Shaping a nanobody against ribosomal protein bS16

A single tryptophan sits on a helix of small ribosomal subunit protein bS16, from the Terrabacteria group, next to a strand that mixes greasy and polar side chains. This helix and strand form the core of the site for a nanobody, a single antibody domain with three binding loops called CDR1, CDR2 and CDR3.

The target sequence is: MAVKIRLKRMGAKKKPFYRIVVADSRSPRDGRFIETIGTYNPVAEPAEIKIDEELALKWLQNGAKPSDTRSLLSKQGLLEKFHNLKYGK

The starting nanobody is: QVQLVESGGGMVQPGGSLRLSCAASGFNFEFGTLAWVRRAPGKGPEWVSTINSGGDAIYYADSVKGRFTISRDNAKNTLYLQMNSLKPEDTALYYCARTSNVLDYGNLKNMIYWGQGTQVTVSS

Every structure and effect on binding here is a computed estimate, plausible perhaps, but never measured. Residues are numbered sequentially along each chain, not by an antibody scheme.

In the starting model, the nanobody's Phe31 lies across target residues Thr36 to Thr39 and reaches Lys50 and Asp52. Its Gly32, Thr33, Asn52 and Ser53 form hydrogen bonds along the target strand from Ile34 to Thr36. CDR3 covers the target helix around Glu54, Lys58 and the tryptophan, Trp59. Each variant is made from, and compared with, the best design so far, called the reference.

The first variant combines Thr33Asn in CDR1 with Asn52Tyr in CDR2, and it ranks far lower. In the reference, Thr33 hydrogen bonds to the target's Glu35, and Asn52 to the backbone of the target's Ile34. The variant cannot be placed on the target with confidence. Larger side chains may not fit so close to the strand, but the two effects cannot be separated here.

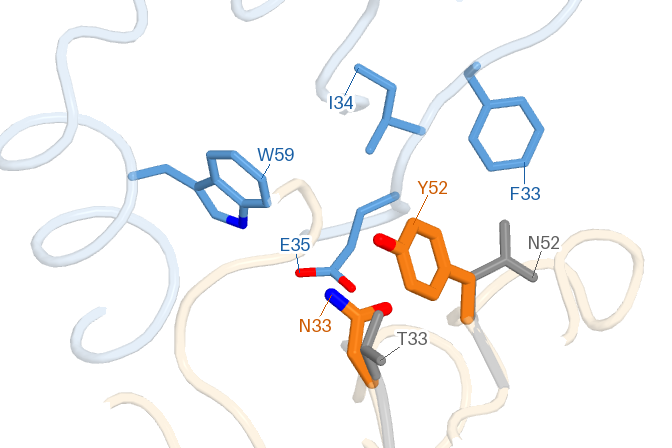
Thr33Asn and Asn52Tyr laid onto the reference pose, with old side chains in gray, new ones in orange, and target residues Phe33, Ile34, Glu35 and Trp59 in blue. Dashes in these pictures mark polar contacts in a single prediction; a bond that most other predictions lack is treated as absent in the text.

Ser100Phe, in CDR3, is predicted to be neutral. Serine rests against the target's Lys58, while phenylalanine also reaches Trp59 and Asn62 and adds a backbone hydrogen bond to Trp59. Elsewhere, the nanobody's Ser53 and Leu103 lose their packing against target residues Thr36 and Trp59, respectively. The gains and losses may cancel, and the swap is not kept.

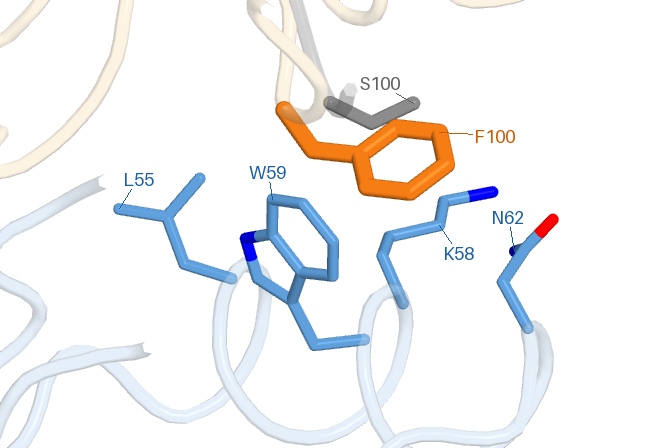
Ser100Phe beside target residues Leu55, Lys58, Trp59 and Asn62.

Ala57Leu, in CDR2, ranks higher. Alanine has no consistent contact with the target, whereas leucine is long enough to meet the target's Ile34, a natural pairing of two hydrophobic side chains. The nanobody's Ser53 also gains hydrogen bonds to the target's Glu35, which suggests that the loop settles better against the strand. This variant becomes the reference.

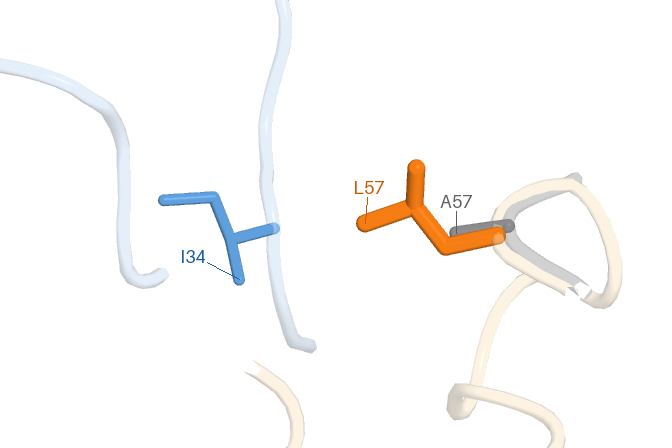
Ala57Leu beside the target's Ile34.

Gly32Leu, in CDR1, is predicted to be severely damaging. Glycine bonds backbone to backbone with the target's Thr36, and with leucine no reliable pose emerges. Such a hydrogen bond draws the two main chains close together, probably leaving no room for a bulky side chain.

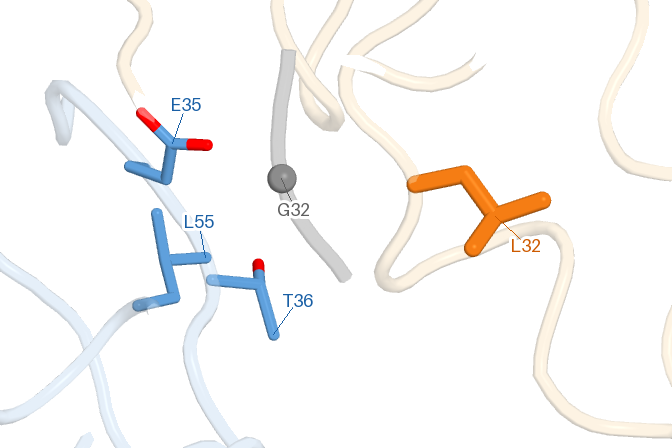
Gly32Leu with target residues Glu35, Thr36 and Leu55.

With Asn101Asp in CDR3, the design ranks far lower. Asparagine lies against the target's Trp59, but aspartate only grazes Trp59 and Asn62. The nanobody's Ile112 also leaves the target's Glu54, although Ser53 gains a hydrogen bond to the target's Thr36. Since the swap hardly changes shape, the likely problem is a negative charge that is costly to shield from water beside an aromatic ring.

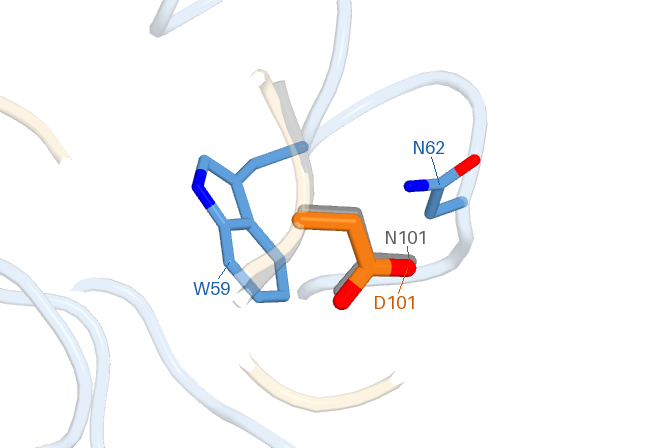
Asn101Asp with target residues Trp59 and Asn62.

Ser100Ala is predicted to be harmful. Alanine keeps the contact with the target's Lys58 and adds a backbone hydrogen bond to Trp59. As in the previous variant, the nanobody's Ser53 gains a bond to the target's Thr36, while Ile112 loses the target's Glu54. The missing hydroxyl may affect the shape of CDR3, but the contacts do not clearly explain the drop.

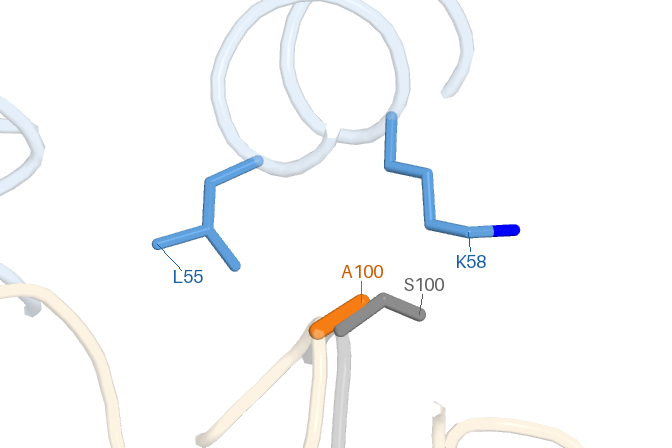
Ser100Ala next to target residues Leu55 and Lys58.

Asn52Tyr, now on its own, ranks far lower. The reference has a hydrogen bond from this asparagine to the backbone of the target's Ile34, while the variant has no dependable placement at all. A compact polar group seems to fit where a large ring cannot. This swap could account for the first variant's result by itself, so the effect of Thr33Asn remains unknown.

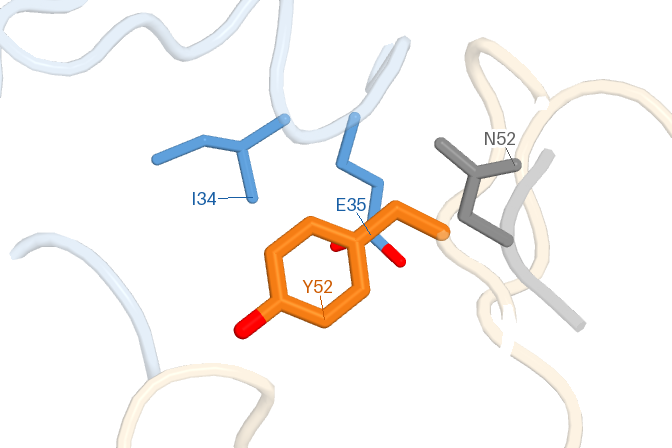
Asn52Tyr next to target residues Ile34 and Glu35.

Glu30Asp in CDR1 and Val102Pro in CDR3 are together predicted to be deleterious. Position 30 only brushes the target's Thr36 with either acid. Proline extends valine's contact with the target's Trp59 to Ile34 and Glu35. In CDR2, however, Leu57 loses the target's Ile34, and Ser53 exchanges its bonds to the target's Glu35 for a bond to Thr36. Proline may be displacing CDR2, though neither swap is tested alone.

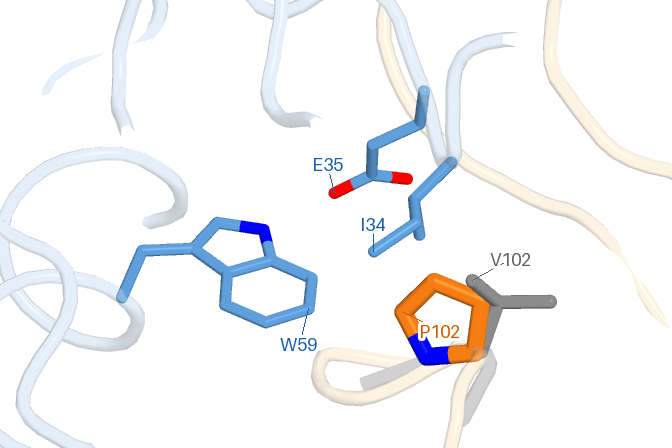
Val102Pro with target residues Ile34, Glu35 and Trp59.

Ser53Gly, in CDR2, is predicted to be very harmful. Serine hydrogen bonds to the target's Glu35 and to the backbone of Thr36, and it also nestles against Thr36. With glycine, the modelled complex becomes uncertain. Removing the hydroxyl and making the loop more flexible could both loosen its hold on the strand.

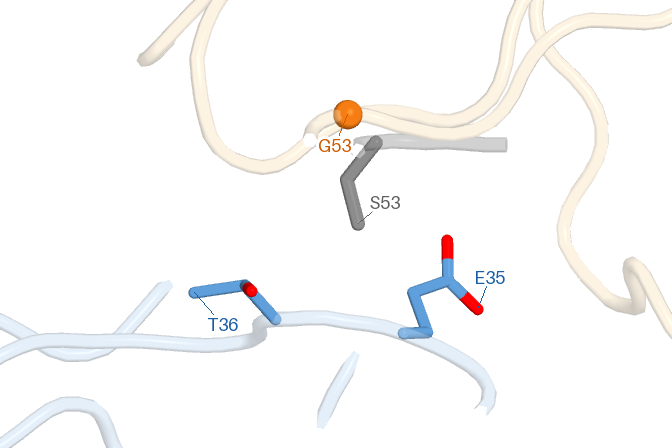
Ser53Gly with target residues Glu35 and Thr36.

Thr99Asn, in CDR3, ranks higher and joins Leu57 in the reference. Both threonine and asparagine make only glancing contact with the target's Leu55, so the contacts do not explain the gain. An effect on the loop's own conformation is one possibility.

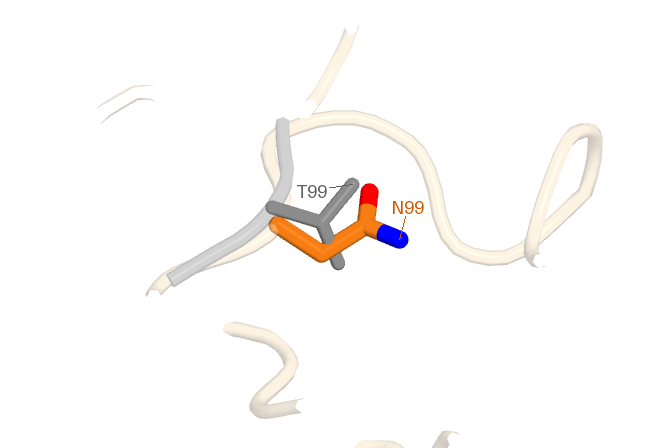
Thr99Asn, with no target residue near enough to be drawn.

Pairing Gly32Ala with Thr33Arg in CDR1 gives a variant that ranks far lower. The original residues hydrogen bond to the target's Thr36 and Glu35, respectively, and their replacements yield no trustworthy pose. Arginine might look like a good partner for a glutamate, but it is much longer than threonine, and even alanine's methyl group could crowd the backbone pairing. Either swap, or both, may be responsible.

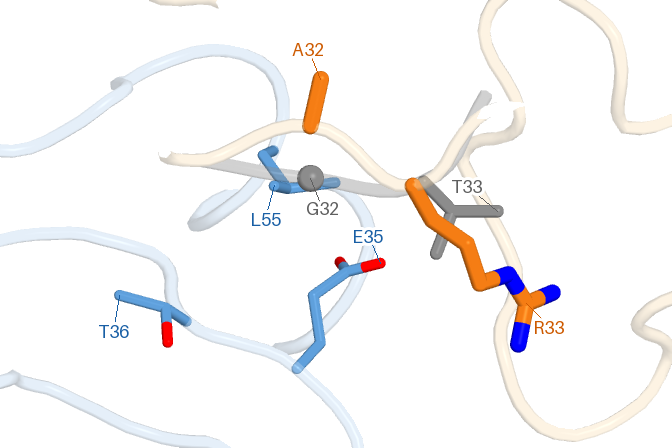
Gly32Ala and Thr33Arg near target residues Glu35, Thr36 and Leu55.

Ser100Phe and Ile112Ser, both in CDR3, are jointly predicted to be beneficial. Where Ser100 meets only the target's Lys58, phenylalanine spreads over Glu54, Leu55 and Lys58. Ser112 gives up isoleucine's contact with that same Glu54, and the nanobody's Arg98 and Asn101 lose packing against the target's Leu55 and Trp59, respectively. Ser100Phe made no clear difference earlier, when it lay toward Trp59, so shrinking residue 112 may open a better seat for the ring. That is only an inference, because the reference has also gained Leu57 and Asn99 since then. Both swaps are carried forward.

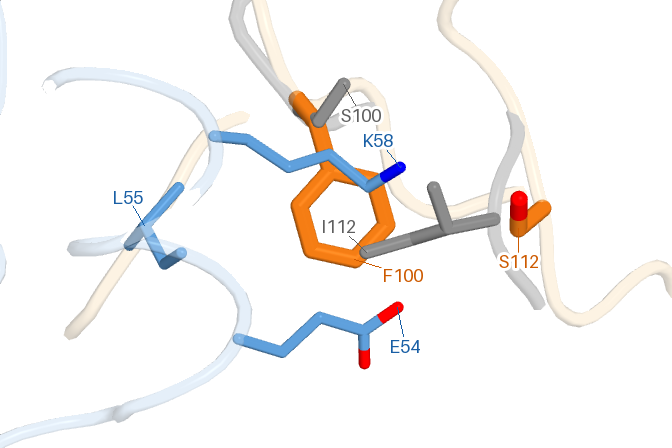
Ser100Phe and Ile112Ser near target residues Glu54, Leu55 and Lys58.

Phe31Gly, in CDR1, is predicted to be strongly deleterious. The ring covers target residues Thr36, Ile37, Gly38, Thr39, Lys50 and Asp52, whereas glycine merely skims Glu35, Thr36 and Leu55. The losses spread: Gly32 drops its backbone bond to the target's Thr36, and the nanobody's Ser53 and Leu57 lose packing along the strand. Phe31 appears to be an anchor that also holds its neighbors in position.

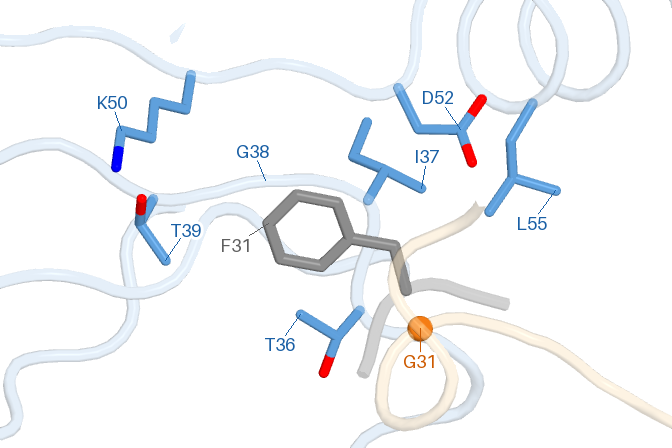
Phe31Gly with target residues Thr36 to Thr39, Lys50, Asp52 and Leu55.

A variant carrying Gly32Arg in CDR1 and Arg98His in CDR3 ranks far lower. Arg32 forms salt bridges with the target's Asp52 and Glu54, but the backbone bond to Thr36 disappears. His98 has no stable contact to replace arginine's salt bridge with Asp52. The nanobody's Thr33 also loses its backbone bond to the target's Glu35, and Ser53 its packing against the target's Thr36, while Val102 picks up contact with Glu35. Whichever swap matters more, the new charge pairs seem a poor trade for the original arrangement.

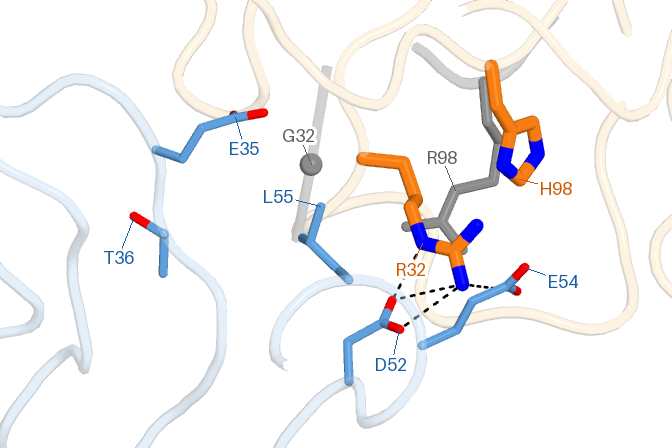
Gly32Arg and Arg98His with target residues Glu35, Thr36, Asp52, Glu54 and Leu55.

Phe100Leu ranks lower. Leucine still lies against the target's Glu54 and Lys58 but no longer against Leu55, and a salt bridge between the nanobody's Asp56 and the target's Arg32 is lost. Being hydrophobic is apparently not enough here, and the broader ring probably covers this face of the helix better.

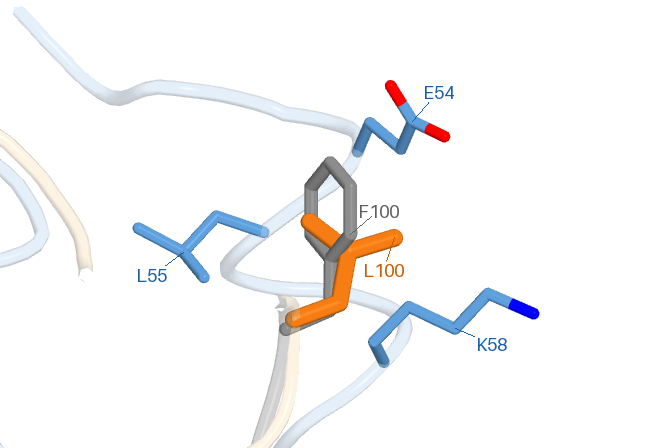
Phe100Leu beside target residues Glu54, Leu55 and Lys58.

Combining Phe100Leu with Val102Pro is predicted to be damaging. This time leucine makes only faint contact with the target's Glu54, Leu55 and Lys58. Proline again reaches beyond the target's Trp59 to Ile34 and Glu35, and again the nanobody's Ser53 loses its hydrogen bonds to Glu35, now simply leaning on it. The Asp56 salt bridge goes too, though Asn52 gains a bond to the backbone of the target's Phe33. Both proline variants suggest that extra contact in one loop can cost polar bonds in another.

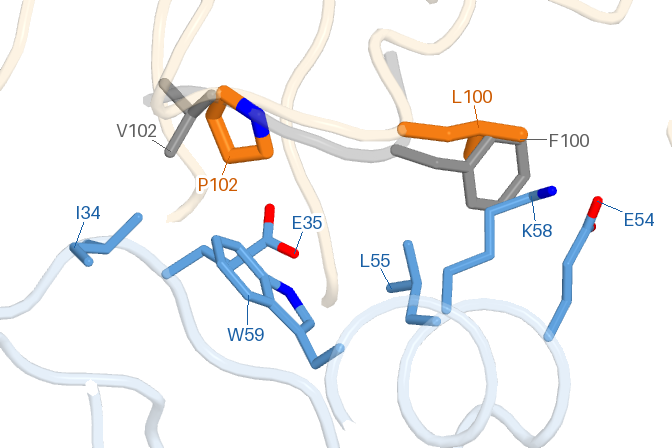
Phe100Leu and Val102Pro with target residues Ile34, Glu35, Glu54, Leu55, Lys58 and Trp59.

Ser53Asn in CDR2, together with Val102Ala in CDR3, ranks lower. Asparagine hydrogen bonds to the target's Thr36 and touches Glu35, but it lacks serine's bonds to that glutamate. Alanine scarcely reaches the target's Trp59, against which valine rests. Either the altered bonding or the thinner hydrophobic contact could explain the result.

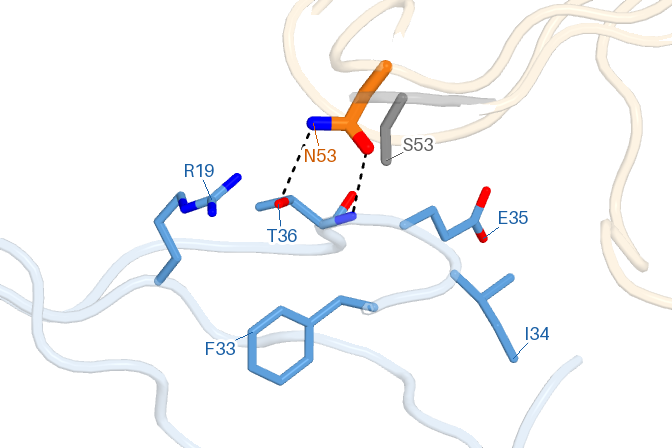
Ser53Asn among target residues Arg19, Phe33, Ile34, Glu35 and Thr36.

Phe31Asp and Phe100Thr are predicted to be highly damaging as a pair. In the reference, Phe31 covers the target's strands around Thr36 to Thr39, and Phe100 covers its helix at Glu54, Leu55 and Lys58. With small polar residues replacing both rings, no convincing complex forms. The loss of broad packing is the likely cause, though each swap's share is unknown.

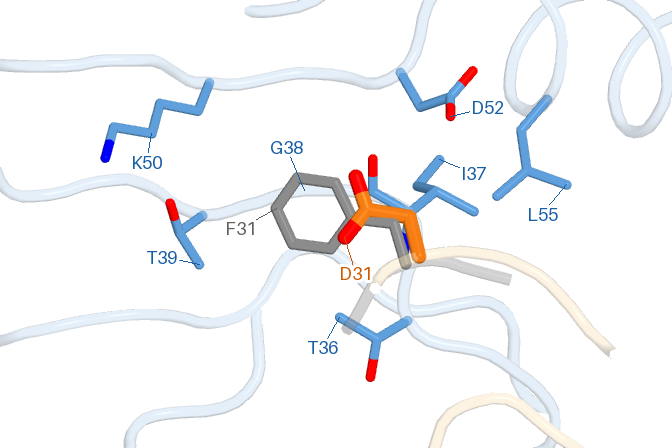
Phe31Asp laid onto the reference pose, with target residues Thr36 to Thr39, Lys50, Asp52 and Leu55.

The best design overall carries Ala57Leu, Thr99Asn, Ser100Phe and Ile112Ser. It ranks far higher than the start, and its interface is predicted with confidence.

Its sequence is: QVQLVESGGGMVQPGGSLRLSCAASGFNFEFGTLAWVRRAPGKGPEWVSTINSGGDLIYYADSVKGRFTISRDNAKNTLYLQMNSLKPEDTALYYCARNFNVLDYGNLKNMSYWGQGTQVTVSS

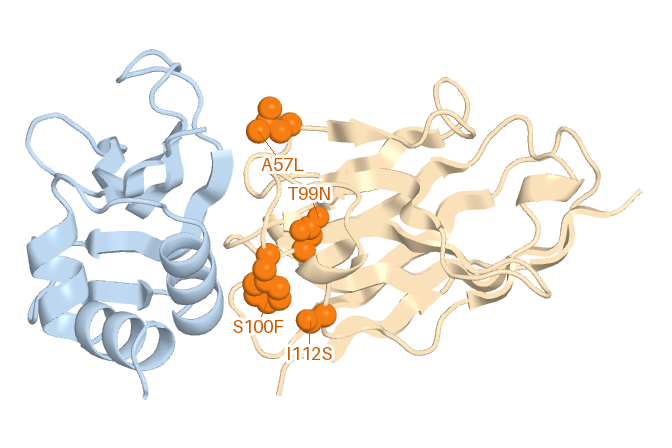
The whole final complex, with the target in pale blue, the nanobody in pale orange, and side chains that differ from the start as orange spheres.

Against this target, the predictions favor a binder that fits closely along the strand from Ile34 to Thr36 using small residues. In the nanobody, that means glycine at 32 for the backbone pairing, and short polar side chains at Thr33, Asn52 and Ser53. Hydrophobic packing flanks these bonds, with the aromatic Phe31 on one side and Leu57, against the target's Ile34 and Arg32, on the other.

On the helix, the models prefer phenylalanine at binder position 100, accompanied by serine at 112, while the hydrophobic Val102 and Leu103 meet the target's Trp59. They also favor asparagine over aspartate at 101 and, for unclear reasons, asparagine over threonine at 99. Around this core, the binder's Glu30, Asp56 and Arg98 pair with the target's Arg19, Arg32 and Asp52, and Tyr113 bonds to the target's Glu54, though no variant isolates these contacts.

The predictions argue against adding bulk at binder positions 32 and 52, stripping the side chain from 31 or 53, shrinking the ring at 100, and placing a negative charge at 101. They also advise caution with any swap that gains new contacts at the expense of the hydrogen bonds along the target's strand.